User: The target is a NUDIX domain-containing protein from Parageobacillus: MAEARIFGDRLEHVHYHVRKGAYAVSINDGMVAAVKTPTGYFLPGGGLEGTEILENCLKREVLGETGHHIRILLFIGRAQKYFYSTTFHDYMDSAGFFYIAEMWESTILFAKKTTN
The starting nanobody is: QVQLQESGGGLVQPGGSLRLSCAASGRTSGFQLLSWFRQAPGKEREFVAVASLDTGSTFYADSVQGRFTVSRDDAKNTVYLQMNSLKPEDTAVYYCAIILLGLGKLNFLYWGQGTQVTVSA

Predicted starting complex, target first:
Amino acid sequence: MAEARIFGDRLEHVHYHVRKGAYAVSINDGMVAAVKTPTGYFLPGGGLEGTEILENCLKREVLGETGHHIRILLFIGRAQKYFYSTTFHDYMDSAGFFYIAEMWESTILFAKKTTN
Amino acid sequence: QVQLQESGGGLVQPGGSLRLSCAASGRTSGFQLLSWFRQAPGKEREFVAVASLDTGSTFYADSVQGRFTVSRDDAKNTVYLQMNSLKPEDTAVYYCAIILLGLGKLNFLYWGQGTQVTVSA
Repeated sequence: MAEARIFGDRLEHVHYHVRKGAYAVSINDGMVAAVKTPTGYFLPGGGLEGTEILENCLKREVLGETGHHIRILLFIGRAQKYFYSTTFHDYMDSAGFFYIAEMWESTILFAKKTTN
Repeated sequence: QVQLQESGGGLVQPGGSLRLSCAASGRTSGFQLLSWFRQAPGKEREFVAVASLDTGSTFYADSVQGRFTVSRDDAKNTVYLQMNSLKPEDTAVYYCAIILLGLGKLNFLYWGQGTQVTVSA
């Protein structure tokens, strides 16, 4: 596994909330997909839930965000960031794992979303 | 903050070779992902190749796989696209782009100006 690119300063006497996420550089018909926001672009993806492995997390998140299934082609790197989250009111140790993926056939409207 | 300059384009016969360069200048904490795209007349810009500057992993569009190779010269902060066995279909303006990987965010922060590649008998 490649050495992570580190962002932010790790403080010595701070307990960090650890989060992992998987993100895709998605290629579709020769285009790279990204989501534009007022502060820039971001890759489809998201955080791990429970004990799932990174591949399953990535497939789940991309399907939910874009409606596309993906085929994961290549791991391209990881990044780690230490920061204080004003949203979570907590110090965060966030790790991202980045993949090249190919989007294929849009699927299926989910009839309803349920949590729990 | 980051400026990109492509070079190395030109006119070449089918079967020939060219090496494109993408020189990066300006301030960044480092490049994580460098991509090549191309745009032929009357077509949308399309993906050609991508390299992870962190792992060295590369990925190529099917149309160029086996013919094009990305390489880098870290001392010069430059990435190359070696294009072999060129075909008329490879005629396009070639662009480099840098994608900075951040957690939860990705920017195509910078595009180069493009360099013309023409493959003609």
Where does it sit?

Expert: It lies across a largely hydrophobic surface of target strands. With each chain numbered sequentially, CDR1 and CDR2 meet target Ile76, and CDR2 also reaches Arg5 and Ile100. CDR3 runs along target residues 41 to 43 and 79 to 81. No binder here has been made or assayed, so all structures and outcomes are predictions.

User: Taking that nanobody as the current lead, what do Leu33Lys and Phe108Arg do together?

Expert: They are predicted to impair binding. Binder Leu33 rests on target Ile76 and binder Phe108 on target Val32, but the mutant has no reliable pose. Charges probably suit these greasy contacts poorly, though either mutation could be responsible.

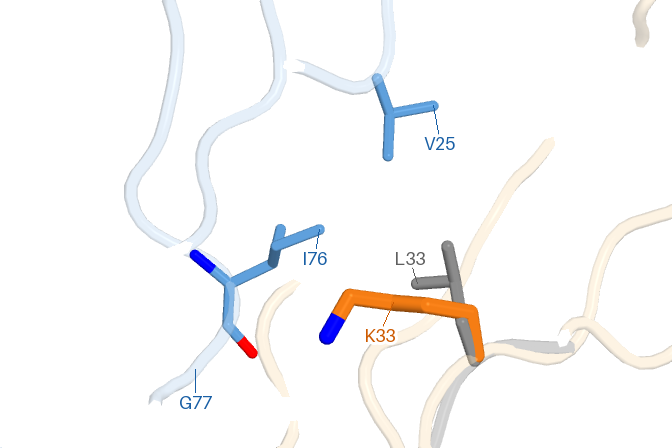
Leu33Lys overlaid on the earlier pose near target Val25, Ile76 and Gly77, with the old side chain gray, the new one orange and target residues blue. These views use one predicted model apiece and draw its polar contacts as dashes; the text counts only contacts that most of the models share.

User: What about Leu103Phe with Asn107Asp?

Expert: This pair is predicted to be tolerated, without a gain, so it is not kept. The ring at 103 retains the leucine's contacts with target Ala79, Gln80, Lys81 and Ser94, trading Phe98 for Phe7, Ala95 and Gly96. Binder Asp107 loses the asparagine's faint touch on target Tyr41. Binder Glu44 also approaches target Asp29, and these like charges may offset the broader packing.

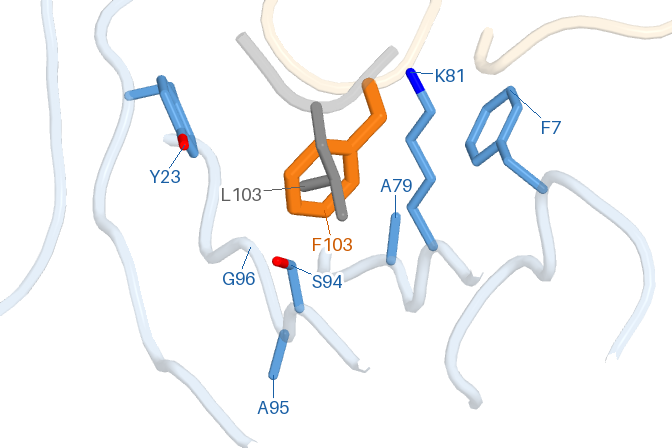
Leu103Phe among target Phe7, Tyr23, Ala79, Lys81 and Ser94.

User: And Ser52Asn alone?

Expert: Predicted binding is about unchanged. Either side chain hydrogen-bonds to the backbone of target Ile76, while binder Thr55 loses its own bond there. The current lead stays.

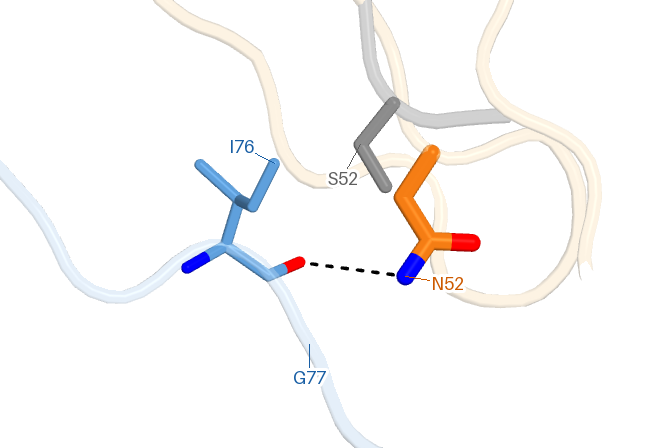
Ser52Asn beside target Ile76 and Gly77.

User: How does a mutant with Ser29Gly and Asp54Ser fare?

Expert: It is predicted to bind more weakly, and its placement is uncertain. Binder Ser29 only grazes target Phe7, whereas binder Asp54 forms a salt bridge with target Arg5. Losing that charge pair is the likelier cause, although glycine might also loosen CDR1.

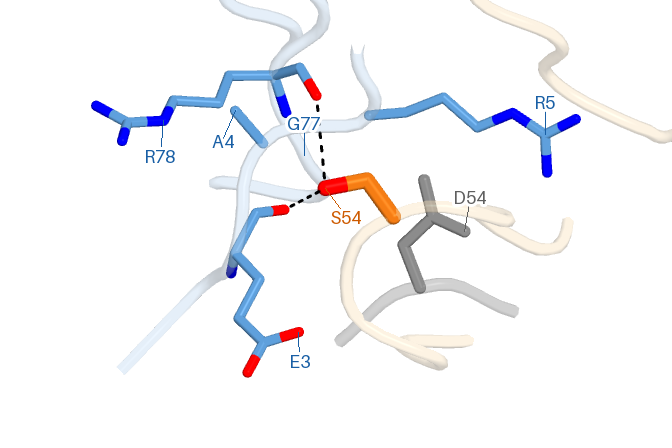
Asp54Ser near target Glu3, Arg5 and Arg78.

User: What happens with Gly104Glu and Lys105Arg?

Expert: They are predicted to leave binding much as it is, and neither is adopted. Binder Glu104 merely brushes target Phe42, as the glycine does. Arginine at 105 lies against that same ring, its long stem presumably serving as well as lysine's.

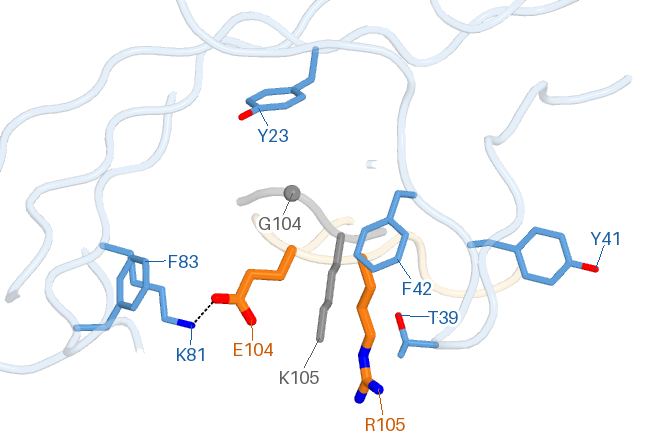
Gly104Glu and Lys105Arg near target Tyr23, Tyr41 and Phe42.

User: What does Val50Thr do?

Expert: It is predicted to be damaging. Binder Val50 sits against target Ile100, and with threonine no dependable pose emerges. The shapes are similar, so the likely problem is a hydroxyl replacing a methyl on a nonpolar surface.

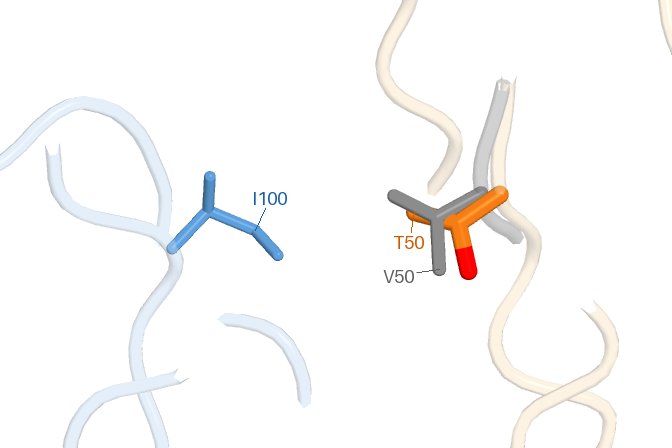
Val50Thr overlaid on the earlier pose beside target Ile100.

User: Next, Thr58Arg with Phe108Trp?

Expert: The prediction is for essentially equal binding, so the current lead stands. Binder position 58 hardly reaches target Leu74 with either side chain. Tryptophan at 108 gives up the phenylalanine's contact with target Val32, suggesting that this contact is dispensable.

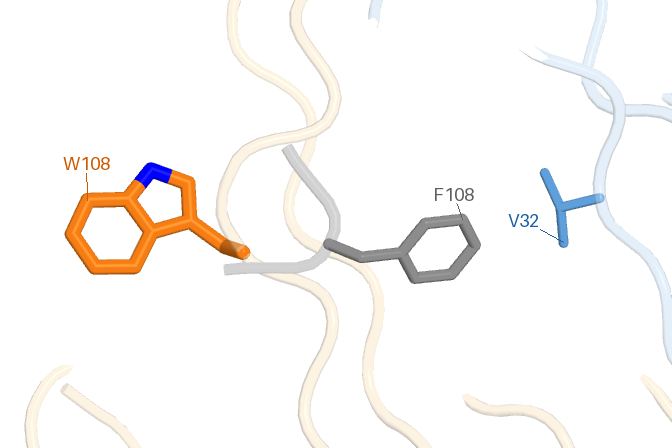
Phe108Trp near target Val32.

User: How about Leu33Val?

Expert: Valine is predicted to be tolerated, but offers no advantage and is left out. It still meets target Ile76, so a smaller hydrophobic group seems sufficient. Elsewhere, binder Ile99 replaces binder Phe47 against target Ile27.

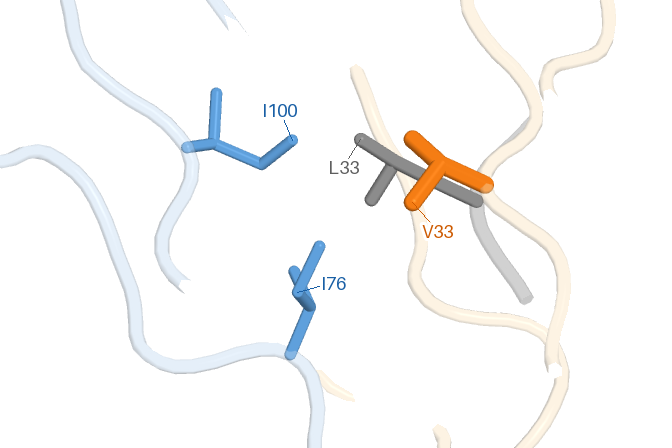
Leu33Val near target Ile76 and Ile100, with the old binder overlaid on the new pose.

User: And Gly30Asp together with Ser57Trp?

Expert: These are predicted to diminish binding. Binder Gly30 lies just within reach of target Arg5, and binder Ser57 skims target Leu74 and Phe75. The mutant cannot be placed with confidence. The tryptophan may be too bulky, or CDR1 may need its glycine.

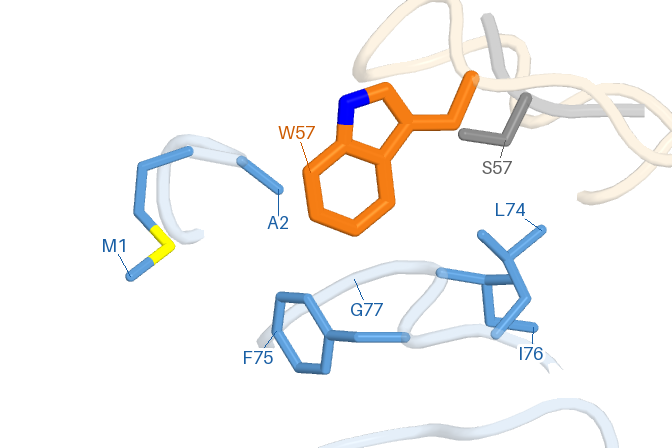
Ser57Trp near target Leu74, Phe75 and Ile76.

User: What comes of Gly102Tyr with Leu109Met?

Expert: The pair is predicted to improve binding, and this mutant becomes the current lead. Binder Gly102 scarcely touches target Phe98, whereas tyrosine packs against target Phe7. Binder Gly104 also gains a backbone hydrogen bond with target Leu43. Neither side chain at 109 makes a lasting contact, so the aromatic pairing is a plausible explanation, though it is not isolated.

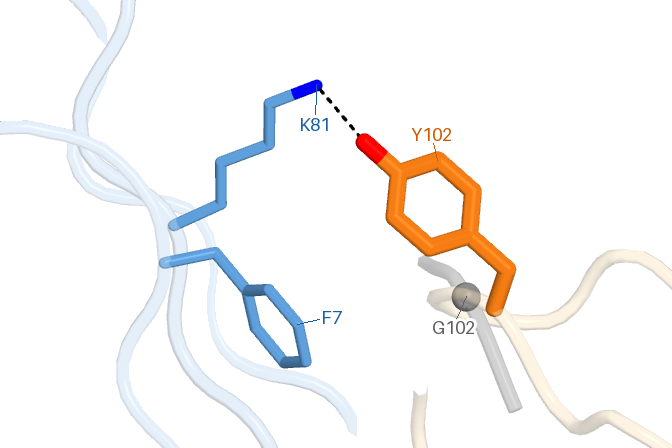
Gly102Tyr beside target Phe7 and Lys81.

User: On that background, what does Gly30Leu do?

Expert: Leucine here is predicted to impair binding. It presses on target Phe7, which the glycine only grazes, but the pose shifts. Binder Phe31 leaves target Gly77 and Phe98, and binder Leu101 leaves target Val25. The new contacts apparently fail to repay those losses.

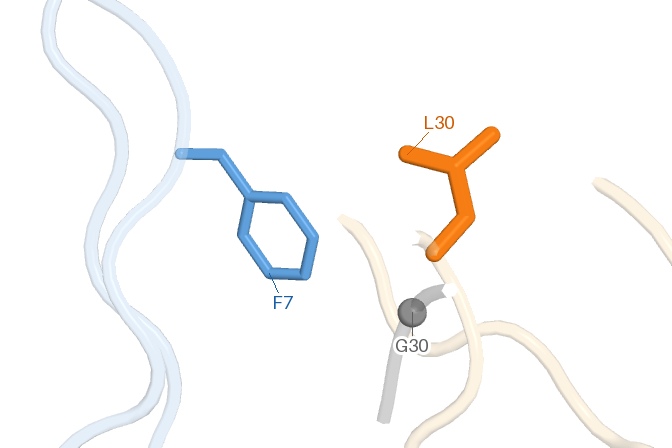
Gly30Leu beside target Phe7.

User: What about Ser57Val with Leu103Phe?

Expert: This mutant is predicted to bind more tightly and takes over as the current lead. Valine at 57 exchanges a hydrogen bond to the backbone of target Phe75 for nonpolar packing on Leu74 and Ile76. At 103, leucine meets target Ala79 and Lys81, while the broader ring adds Phe7, Tyr23, Gln80 and residues 94 to 96. Both fits look sensible, but Leu103Phe brings no predicted gain in its earlier pairing, so neither mutation can take sole credit.

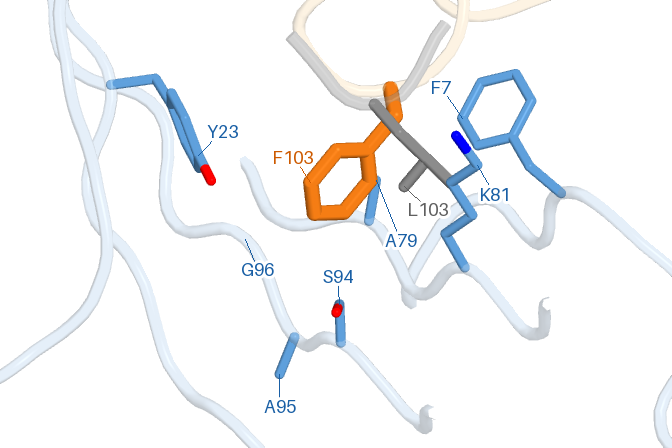
Leu103Phe surrounded by target Phe7, Tyr23, Ala79, Lys81 and Gly96.

User: How do Leu33Ala and Gly104Asp fare together?

Expert: They are predicted to be severely damaging, leaving no trustworthy pose. In the current lead, binder Leu33 covers target Val25 and Ile76, and binder Gly104 bonds backbone to backbone with target Leu43. Alanine may leave a hydrophobic gap, but this pair alone cannot separate that from the added charge.

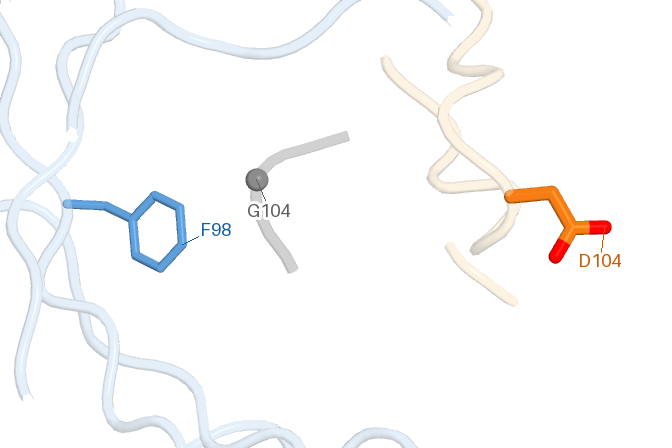
Gly104Asp overlaid on the earlier pose near target Phe98.

User: And Gly104Pro by itself?

Expert: Weaker binding is predicted. Proline lies against target Tyr23 and Phe42, but the backbone hydrogen bond to target Leu43 disappears. Proline has no amide hydrogen to donate and restricts the loop, which probably outweighs the added packing.

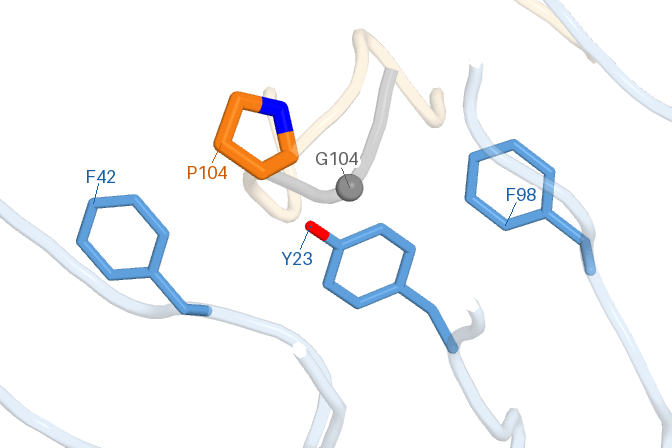
Gly104Pro near target Tyr23, Phe42 and Phe98.

User: What does Ser52Asn do in the current lead?

Expert: Here it is predicted to be advantageous, and it is carried forward. Binder Ser52 now barely reaches target Ile76, whereas the longer asparagine packs against it and hydrogen-bonds to its backbone, although binder Thr55 loses its bond there. In the starting design serine already makes that hydrogen bond, which may explain the different outcomes.

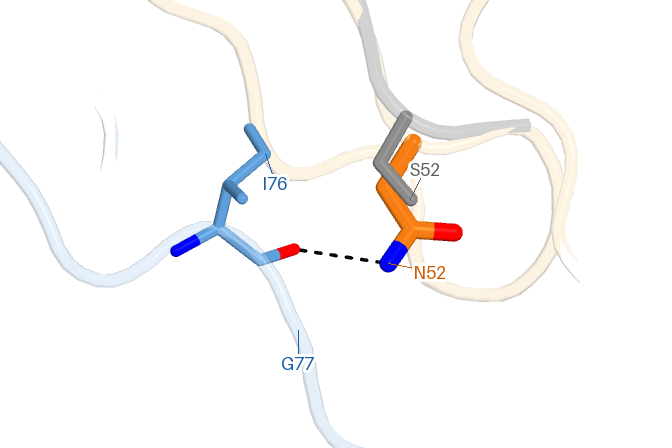
Ser52Asn next to target Ile76 and Gly77.

User: What about Tyr102Lys with Gly104Asp?

Expert: Both together are predicted to be tolerated, with no gain, so the current lead is unchanged. Lysine at 102 keeps the contact with target Phe7 but loses Lys81, so a ring seems optional. Binder Asp104 preserves the backbone bond to target Leu43 and rests on Tyr23 and Phe42. That points to Leu33Ala as the likelier culprit earlier, although the backgrounds differ.

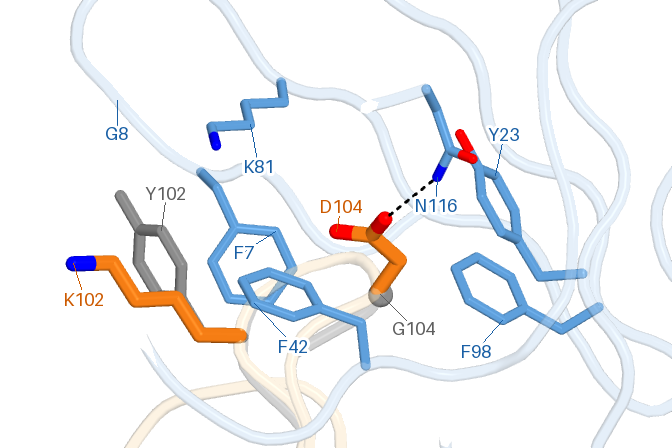
Gly104Asp and Tyr102Lys near target Phe7, Tyr23, Phe42 and Lys81.

User: And Phe108Gly?

Expert: It is predicted to boost binding and is kept. Neither the current lead's phenylalanine nor the glycine touches the target consistently, so the contacts do not explain the gain.

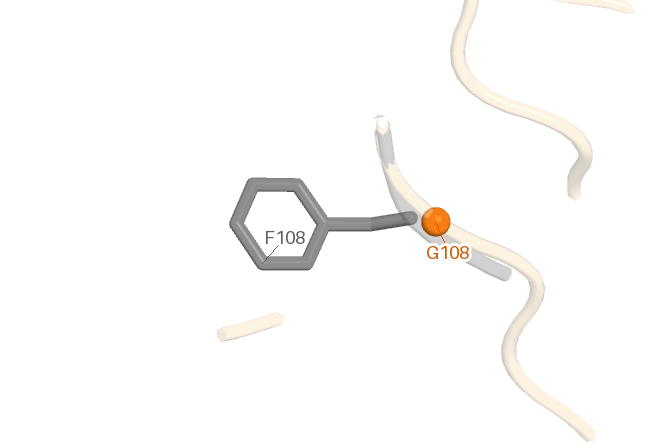
Phe108Gly, with no target residue close enough to be drawn.

User: Which design comes out best overall?

Expert: The one carrying Ser52Asn, Ser57Val, Gly102Tyr, Leu103Phe, Phe108Gly and Leu109Met. It has a confidently modelled interface and is predicted to bind far more tightly than the start.

Its sequence is: QVQLQESGGGLVQPGGSLRLSCAASGRTSGFQLLSWFRQAPGKEREFVAVANLDTGVTFYADSVQGRFTVSRDDAKNTVYLQMNSLKPEDTAVYYCAIILLYFGKLNGMYWGQGTQVTVSA

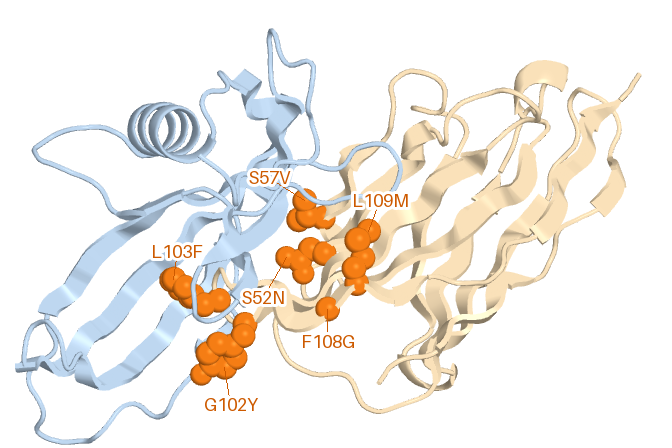
The final complex, with the target pale blue, the binder pale orange and side chains that differ from the start as orange spheres.

User: So what does this target want from a binder?

Expert: The predictions favor hydrophobic cover for its strands, secured by polar contacts. That means leucine or valine at binder position 33, near target Val25 and Ile76, and nonpolar Val50 against target Ile100. The best design adds Val57 on target Ile76, a long side chain at 102 against target Phe7, and Phe103 spanning target Phe7, Tyr23 and residues 79 to 81 and 94 to 96, though these arrive in paired mutations.

For polar contacts, the predictions favor binder Asn52 on the backbone of target Ile76, binder Asp54 opposite target Arg5, and backbone bonds from binder residues 104 and 106 to target Leu43 and Tyr41. Position 108 does well with no side chain.

They argue against leucine at binder position 30, threonine at 50 and proline at 104. With less certainty, they also disfavor lysine or alanine at 33, tryptophan at 57 and removing the charge at 54.